# Changing a minibinder against an AMMECR1 domain-containing protein

The target is an AMMECR1 domain-containing protein from Gammaproteobacteria.

Target sequence: MPVSSSIELSTGDKACLLDLIWQVIDQGLTRGRLVLPQPPESEALLTPAACFVTLHKAGELRGCIGRVDASDPLWQCACENAYSAAFKDRRFAPLQDDERDALSLEISILSPLVPIDNQGEGALRSTLRPNVDGLLMDDGQRRALFLPSVWQSLPAPRDFVDALKQKGGWPQDYWRDTITLHRFTTEVISS

Starting binder sequence: MSDLSYEELKEAAIEFMKKKGREVDFESEEEVRKFLGFDDPAPSPFFIEFYKFFIDYEKKVLNR

This is the structural model for those sequences.
Amino acid sequence: MPVSSSIELSTGDKACLLDLIWQVIDQGLTRGRLVLPQPPESEALLTPAACFVTLHKAGELRGCIGRVDASDPLWQCACENAYSAAFKDRRFAPLQDDERDALSLEISILSPLVPIDNQGEGALRSTLRPNVDGLLMDDGQRRALFLPSVWQSLPAPRDFVDALKQKGGWPQDYWRDTITLHRFTTEVISS
Amino acid sequence: MSDLSYEELKEAAIEFMKKKGREVDFESEEEVRKFLGFDDPAPSPFFIEFYKFFIDYEKKVLNR
């Protein structure tokens, strides 16, 4: 039974989305502000979805901004996150003209979040699917999220969960039955 | 890494950014954590880079 509800993008949709993002980046370089393009006509790109945009310069991380909120159309979310990744990511200087030719981008589009029963930390470690699952952990006060790509850096479920807890500010021995867990997958589009 | 002093985290963050060609400073634990993406609910490849750097840093610099 296919229970996936990930947005399906045609080759044309992917090309369109990348083109919109490059327009936003190029306008940011020339005008110094976010200039959203006209909305596309594609039904898939008009569908609400959460996404993350990652920029690399000569193979190294140059910015990464995203959000888990899926209330805006995918095209708009991607454009806004691309602008923020290029110009508003505080870990990097704003993008400069001379960086443009070495820049590549990656869009990670999130499936809807699927709840996981909280049967304890050990059960979570056994249930997670490396290289497939993103994970959102939320205890009502704090939350943290990893994309599936993190498995490439942390292939063992124990390490994946330990690092996520550290990211969210949770002690290593922390676990409570009030923790909510969600899994999701991503579709990745690269320039 | 959960039992780090603010001073240890700050110095590690400064060294990490120095290796990336940037000089940074911080005035609080909250500031350094936010900068590194610890308390950000969104995923952060930057956090993962720092996390892996810090494991090595802890062994070699802090000798722990």

All structures here, and all verdicts on whether a change strengthens, weakens or preserves binding, are computed rather than measured.

## Step 1: M17Q and F47R

With M17Q and F47R in the binder, predicted binding moves sharply downward. M17, in helix 1, only grazes target R91, whereas F47, in helix 3, rests against target F146 and K167. The variant cannot be placed reliably, but swapping an aromatic ring for a positive charge beside a lysine is a plausible cause.

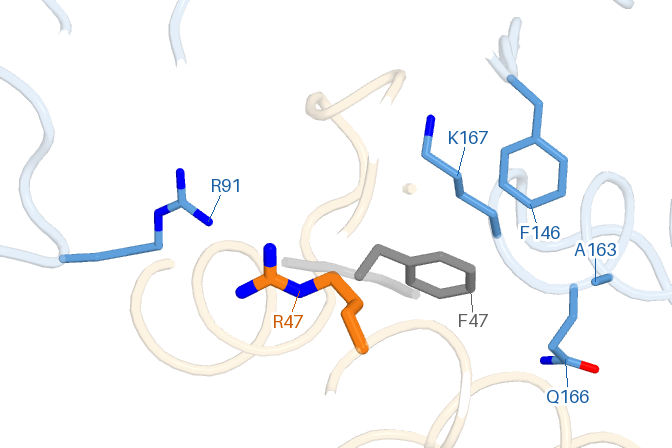
F47R near target F146 and K167, with the old side chain in gray, the new one in orange and target residues in blue. Each close-up shows one of several predicted models, with close polar atoms joined by dashes; the description keeps to bonds found in a majority of the models.

## Step 2: P43F and F47V

Provided P43F and F47V are both present, the binder's hold is expected to loosen greatly. The loop residue P43 nestles against target F52, L145 and L147. Phenylalanine there adds bulk and frees the backbone, while valine at 47 may be too short to reach target F146. With no dependable model of the complex, both explanations remain guesses.

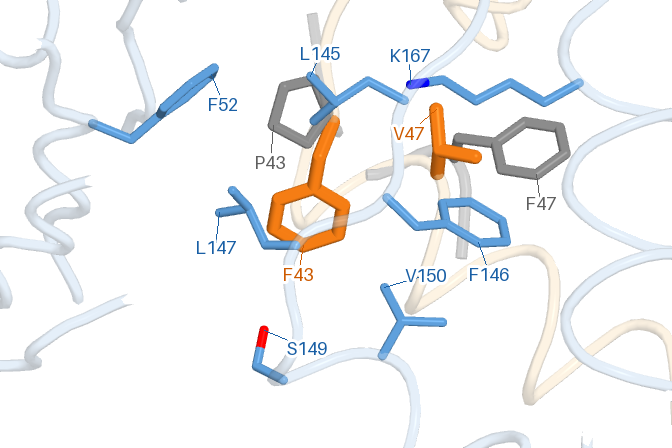
P43F and F47V with target F52, L145, F146, L147 and K167.

## Step 3: A42S and K52F

Together, A42S and K52F improve predicted binding. Loop residue 42 keeps its backbone hydrogen bond to target K167 but gives up contact with target F52. In helix 3, the binder's K52 lies against target S153, and its replacement also reaches L154. Covering that leucine with a nonpolar ring could explain the gain, though neither change is tested alone. Both enter the working design.

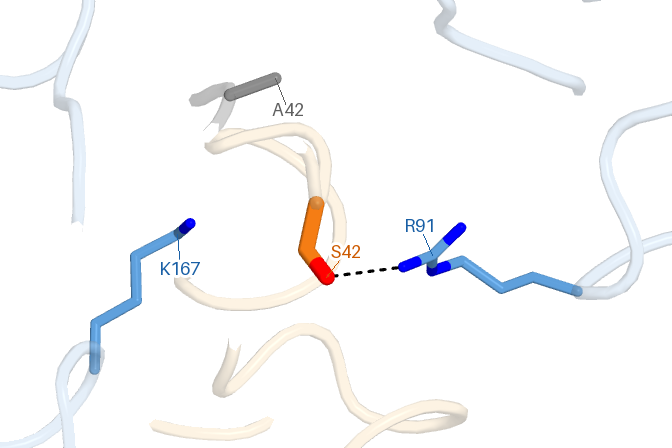
A42S near target R91 and K167, with the old binder laid onto the new pose.

## Step 4: D39N, S44Y and Y51Q

Judged against the working design, the variant with D39N, S44Y and Y51Q has a far looser predicted hold. Binder D39 only brushes the target, but S44 hydrogen bonds to the backbone of target L145 and L147, and Y51 leans on target A163. No trustworthy placement emerges. I suspect tyrosine is too large for the serine's niche, although losing the ring at 51 may also matter.

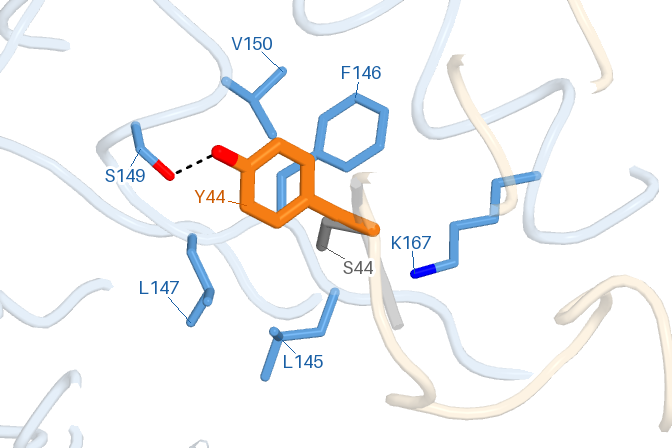
S44Y beside target L145, F146, L147 and V150.

## Step 5: S2P, I48L and E49A

For S2P, I48L and E49A, the model gives impaired binding. Near the binder's N-terminus, P2 settles against target P171, and in helix 3, L48 keeps isoleucine's partners, target F146 and V150. Alanine at 49, however, loses target L61, and the backbone hydrogen bond from binder G37 to target K167 disappears. Those losses may outweigh the new proline contact.

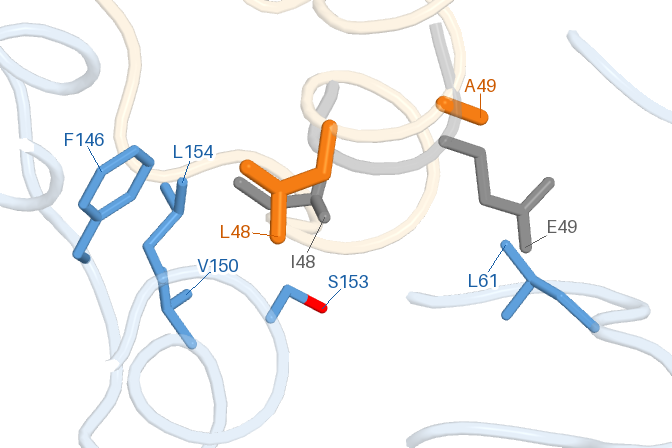
I48L and E49A with target L61, F146 and V150.

## Step 6: G37E and Y51T

G37E and Y51T send predicted binding steeply downward, leaving no credible bound structure. In the working design, G37 bonds through its backbone to target K167, perhaps using a loop conformation that glycine adopts most easily. Threonine at 51 probably cannot reach target A163 as tyrosine does, and its branched side chain suits a helix poorly.

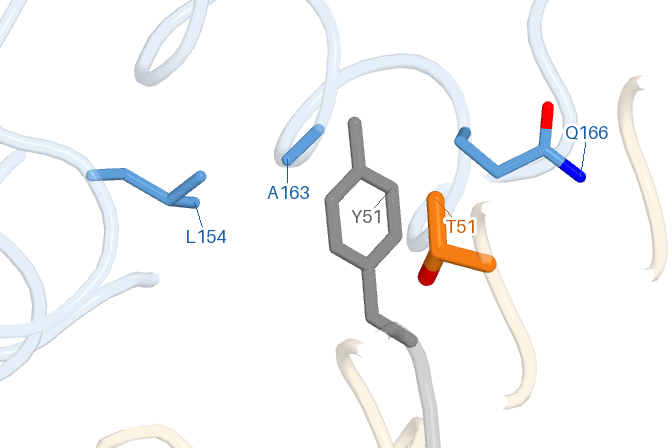
Y51T near target L154, A163 and Q166.

## Step 7: F46R and F47D

Once F46R and F47D are in place, the modelled hold loosens drastically. These neighbouring rings in helix 3 serve different parts of the target: F46 meets L61, R91 and F92, while F47 meets F146 and K167. The new contacts cannot be assigned with confidence, but charges would presumably be costly to bury against those nonpolar surfaces.

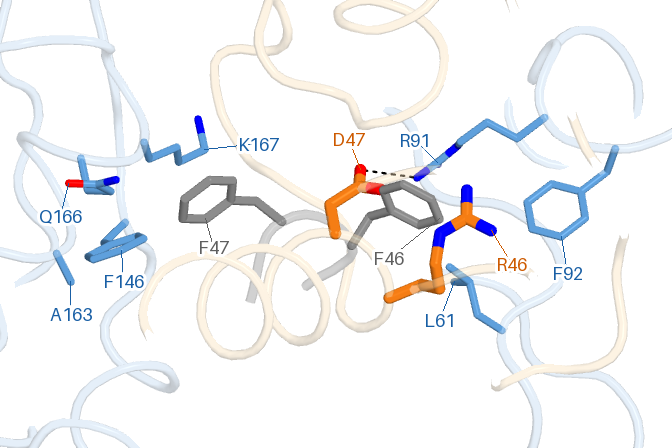
F46R and F47D with target L61, R91, F92, F146 and K167.

## Step 8: S42F

S42F weakens predicted binding. The loop keeps its backbone hydrogen bond to target K167, and the new ring adds contact with target F52, G66 and R67. The contacts therefore do not explain the decline, a reminder that touching more of the target need not make a better design.

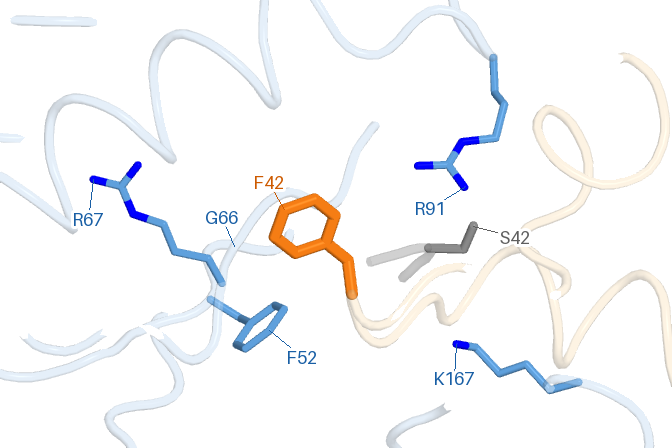
S42F among target F52, G66, R67 and K167.

## Step 9: D39G

Compared with the working design, the D39G variant has a firmer predicted hold. The aspartate only skims target R143 and K167, whereas glycine makes a main-chain hydrogen bond with the K167 backbone. Binder G37 loses its own bond to that residue. Glycine's flexibility may let the loop settle more comfortably, and the change is carried forward.

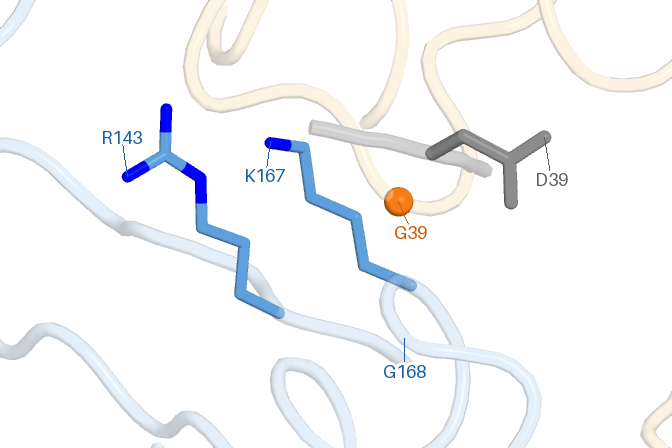
D39G beside target R143, K167 and G168.

## Step 10: P41D, I48D and Y51F

The calculation for P41D, I48D and Y51F returns severely impaired binding, with no reliable arrangement of the two chains. Binder P41 had rested on target L145, and I48 on target F146 and V150, so both aspartates would face hydrophobic surface. That seems a likelier cause than removing the tyrosine hydroxyl near target A163 and Q166, but the effects cannot be separated.

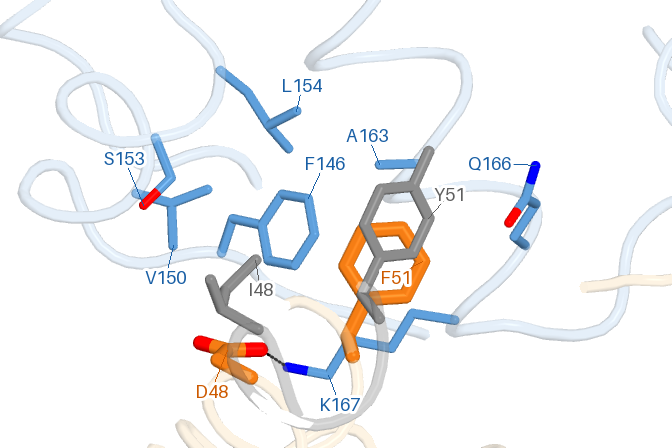
I48D and Y51F with target F146, V150, A163 and Q166.

## Step 11: G39Y and F46Q

With G39Y and F46Q, predicted binding goes down. Y39 retains the backbone bond to target K167 and adds contact with R142, G168 and G169. Q46, though, merely grazes target R91, where phenylalanine covered L61, R91 and F92. Binder R22 and F35 also lose contacts on that patch, which may outweigh gains at binder S42 and P43.

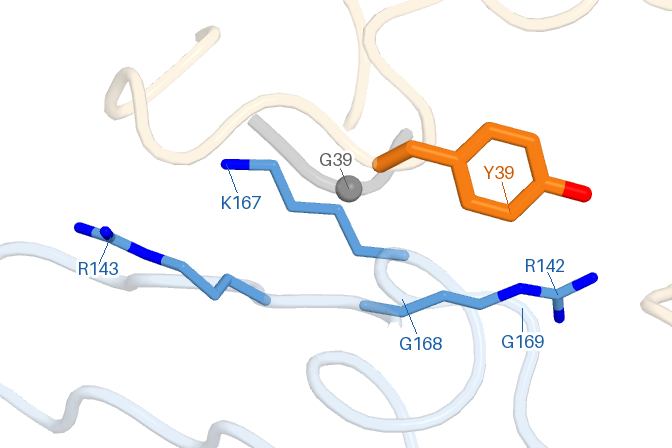
G39Y near target R142, K167, G168 and G169.

## Step 12: S2A, G39S and P41V

Given S2A, G39S and P41V together, the binder's hold is predicted to tighten. V41 keeps target L145 and extends to V68 and R143, while A2 remains peripheral. S39 loses glycine's bond to target K167, but the backbones of binder G37 and S42 now bond to that lysine, and D40 pairs with the target R143 backbone. A better-seated loop is a reasonable reading, and all three changes are kept.

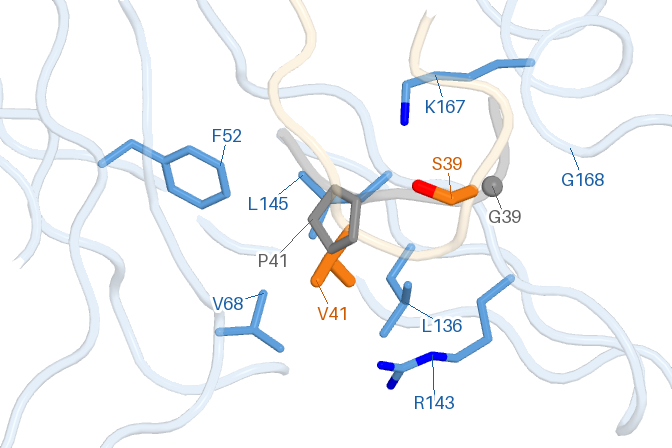
P41V and G39S with target V68, R143, L145 and K167.

## Step 13: D40G, P45E and F47M

D40G, P45E and F47M greatly weaken predicted binding. G40 adds a backbone bond with target L145, E45 trades contact with target C64 for a hydrogen bond to H56, and M47 still meets target F146 and K167. Farther away, binder E31 loses its salt bridge to target R90, and binder F35 and R22 slip off target R90 and F92. These losses, or the missing ring at 47, may be responsible.

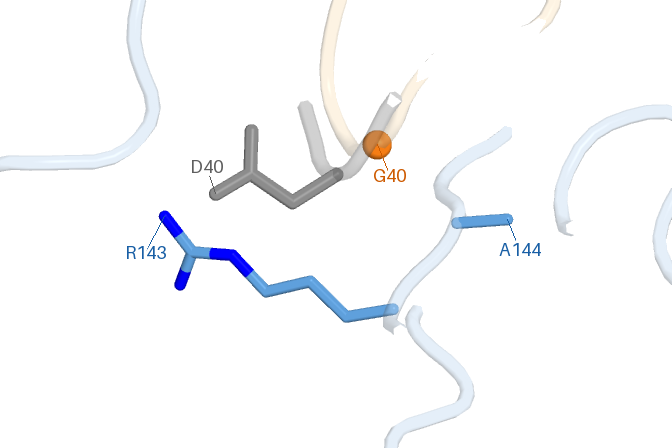
D40G alongside target R143 and A144.

## Step 14: M1I, F38Y and E49I

Set against the working design, the variant with M1I, F38Y and E49I has a much looser computed hold. I1 keeps the backbone hydrogen bond to target Q166 but loses methionine's packing there. Y38 still lies against target Q166 and K167, and I49 against target L61. Such modest differences do not account for so large a drop.

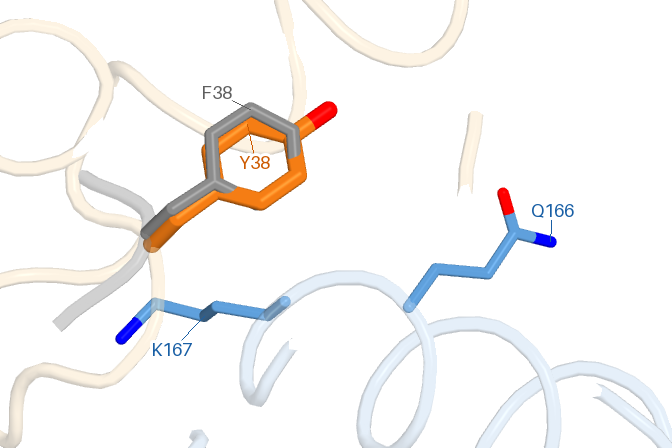
F38Y next to target Q166 and K167.

## Step 15: F38I, S39G and S44D

For F38I, S39G and S44D, the model reports improved binding. D44, at the start of helix 3, keeps a hydrogen bond to the target L147 backbone and forms a salt bridge with target K167, which probably offsets the cost of placing a charge beside F146 and V150. G39 pairs with the backbone of target R143 and K167, while I38 makes only glancing contact.

Elsewhere, binder A2 settles onto target W170 and P171, and binder F46 lets go of target L61 and F92. The three changes share the credit and join the working design.

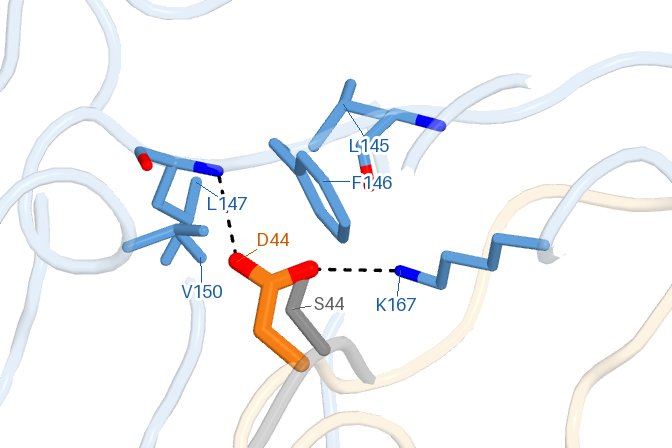
S44D with target F146, L147, V150 and K167.

## Step 16: F47M

F47M alone takes predicted binding sharply downward. Phenylalanine spans target F146, Q166 and K167, whereas methionine retains only K167. Being hydrophobic is apparently not enough here: the site seems to need a broad, rigid ring. That fits the large declines in every earlier variant that replaced this residue.

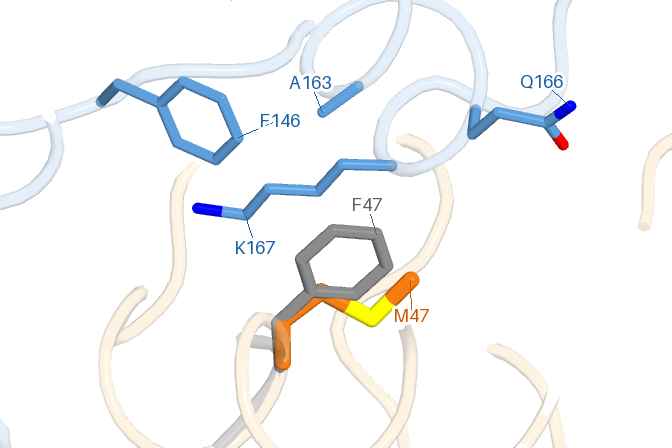
F47M near target F146, Q166 and K167.

## Step 17: A2S

With A2S present, the binder's hold is expected to stay about the same. Alanine lies against target W170 and P171, while serine keeps W170 and hydrogen bonds to its backbone. The polar gain may simply balance the lost packing on P171. The working design keeps alanine.

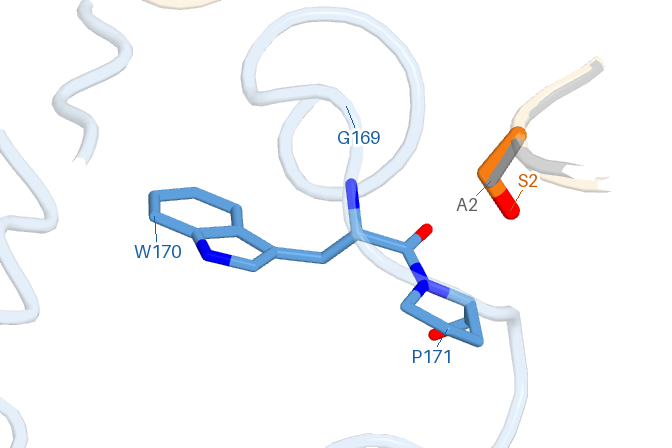
A2S beside target G169, W170 and P171.

## Step 18: M17W

M17W strongly weakens predicted binding, although methionine scarcely reaches target R91 and tryptophan makes no consistent target contact. The losses appear elsewhere: binder R22 leaves target F92, and target R143 loses both its backbone bond with G39 and its salt bridge with D40. A bulky ring in helix 1 may disturb the binder's own packing and shift the interface.

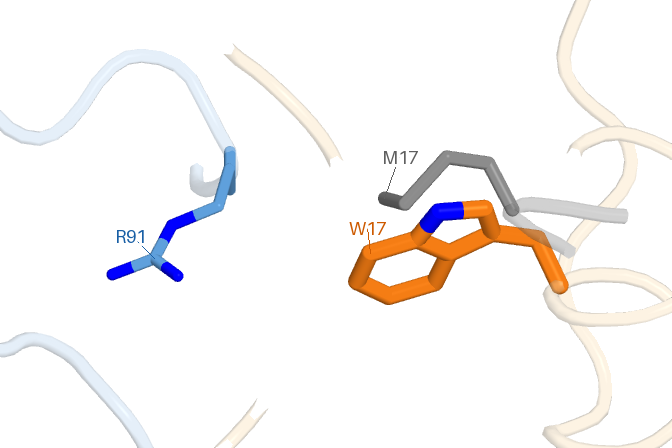
M17W with target R91.

## The final design and what the target wants

The best design comes from step 15 and is predicted to bind far better than the start, with a confidently modelled interface. It carries S2A, F38I, D39G, P41V, A42S, S44D and K52F.

Final binder sequence: MADLSYEELKEAAIEFMKKKGREVDFESEEEVRKFLGIGDVSPDPFFIEFYFFFIDYEKKVLNR

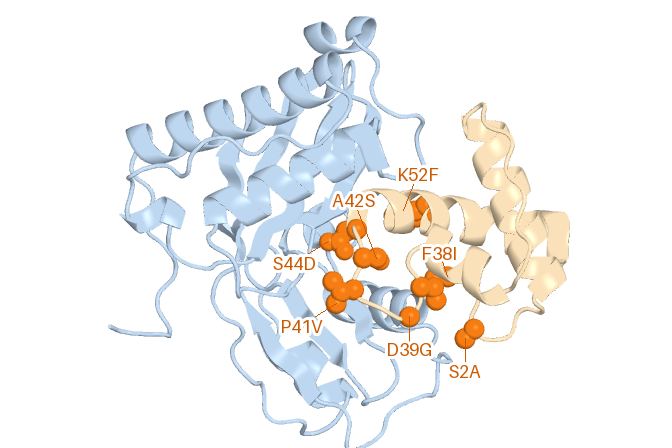
The whole final complex, with the target in pale blue, the binder in pale orange and side chains that differ from the start as orange spheres.

The predictions favor a nonpolar face on binder helix 3. Phenylalanine at 47, against target F146, Q166 and K167, has the clearest support. Beside it, I48 covers target F146 and V150, Y51 meets target A163 and Q166, and binder F52 reaches target S153 and L154. Aspartate suits position 44, where it can pair with target K167. Apart from F47, these preferences rest on combined changes.

In the preceding loop, the models favor backbone hydrogen bonds to target R143 and K167, with glycine at 39, valine at 41 against target L145, and a small residue at 42. They also favor preserving the contacts of binder R22, E31, F35 and F46 with target R90, R91 and F92.

The predictions argue against charges in place of the nonpolar residues at binder 46 to 48, and against large rings at 42 and probably 44. They also disfavor tryptophan at 17, where a residue that hardly meets the target still appears to influence how the whole binder sits.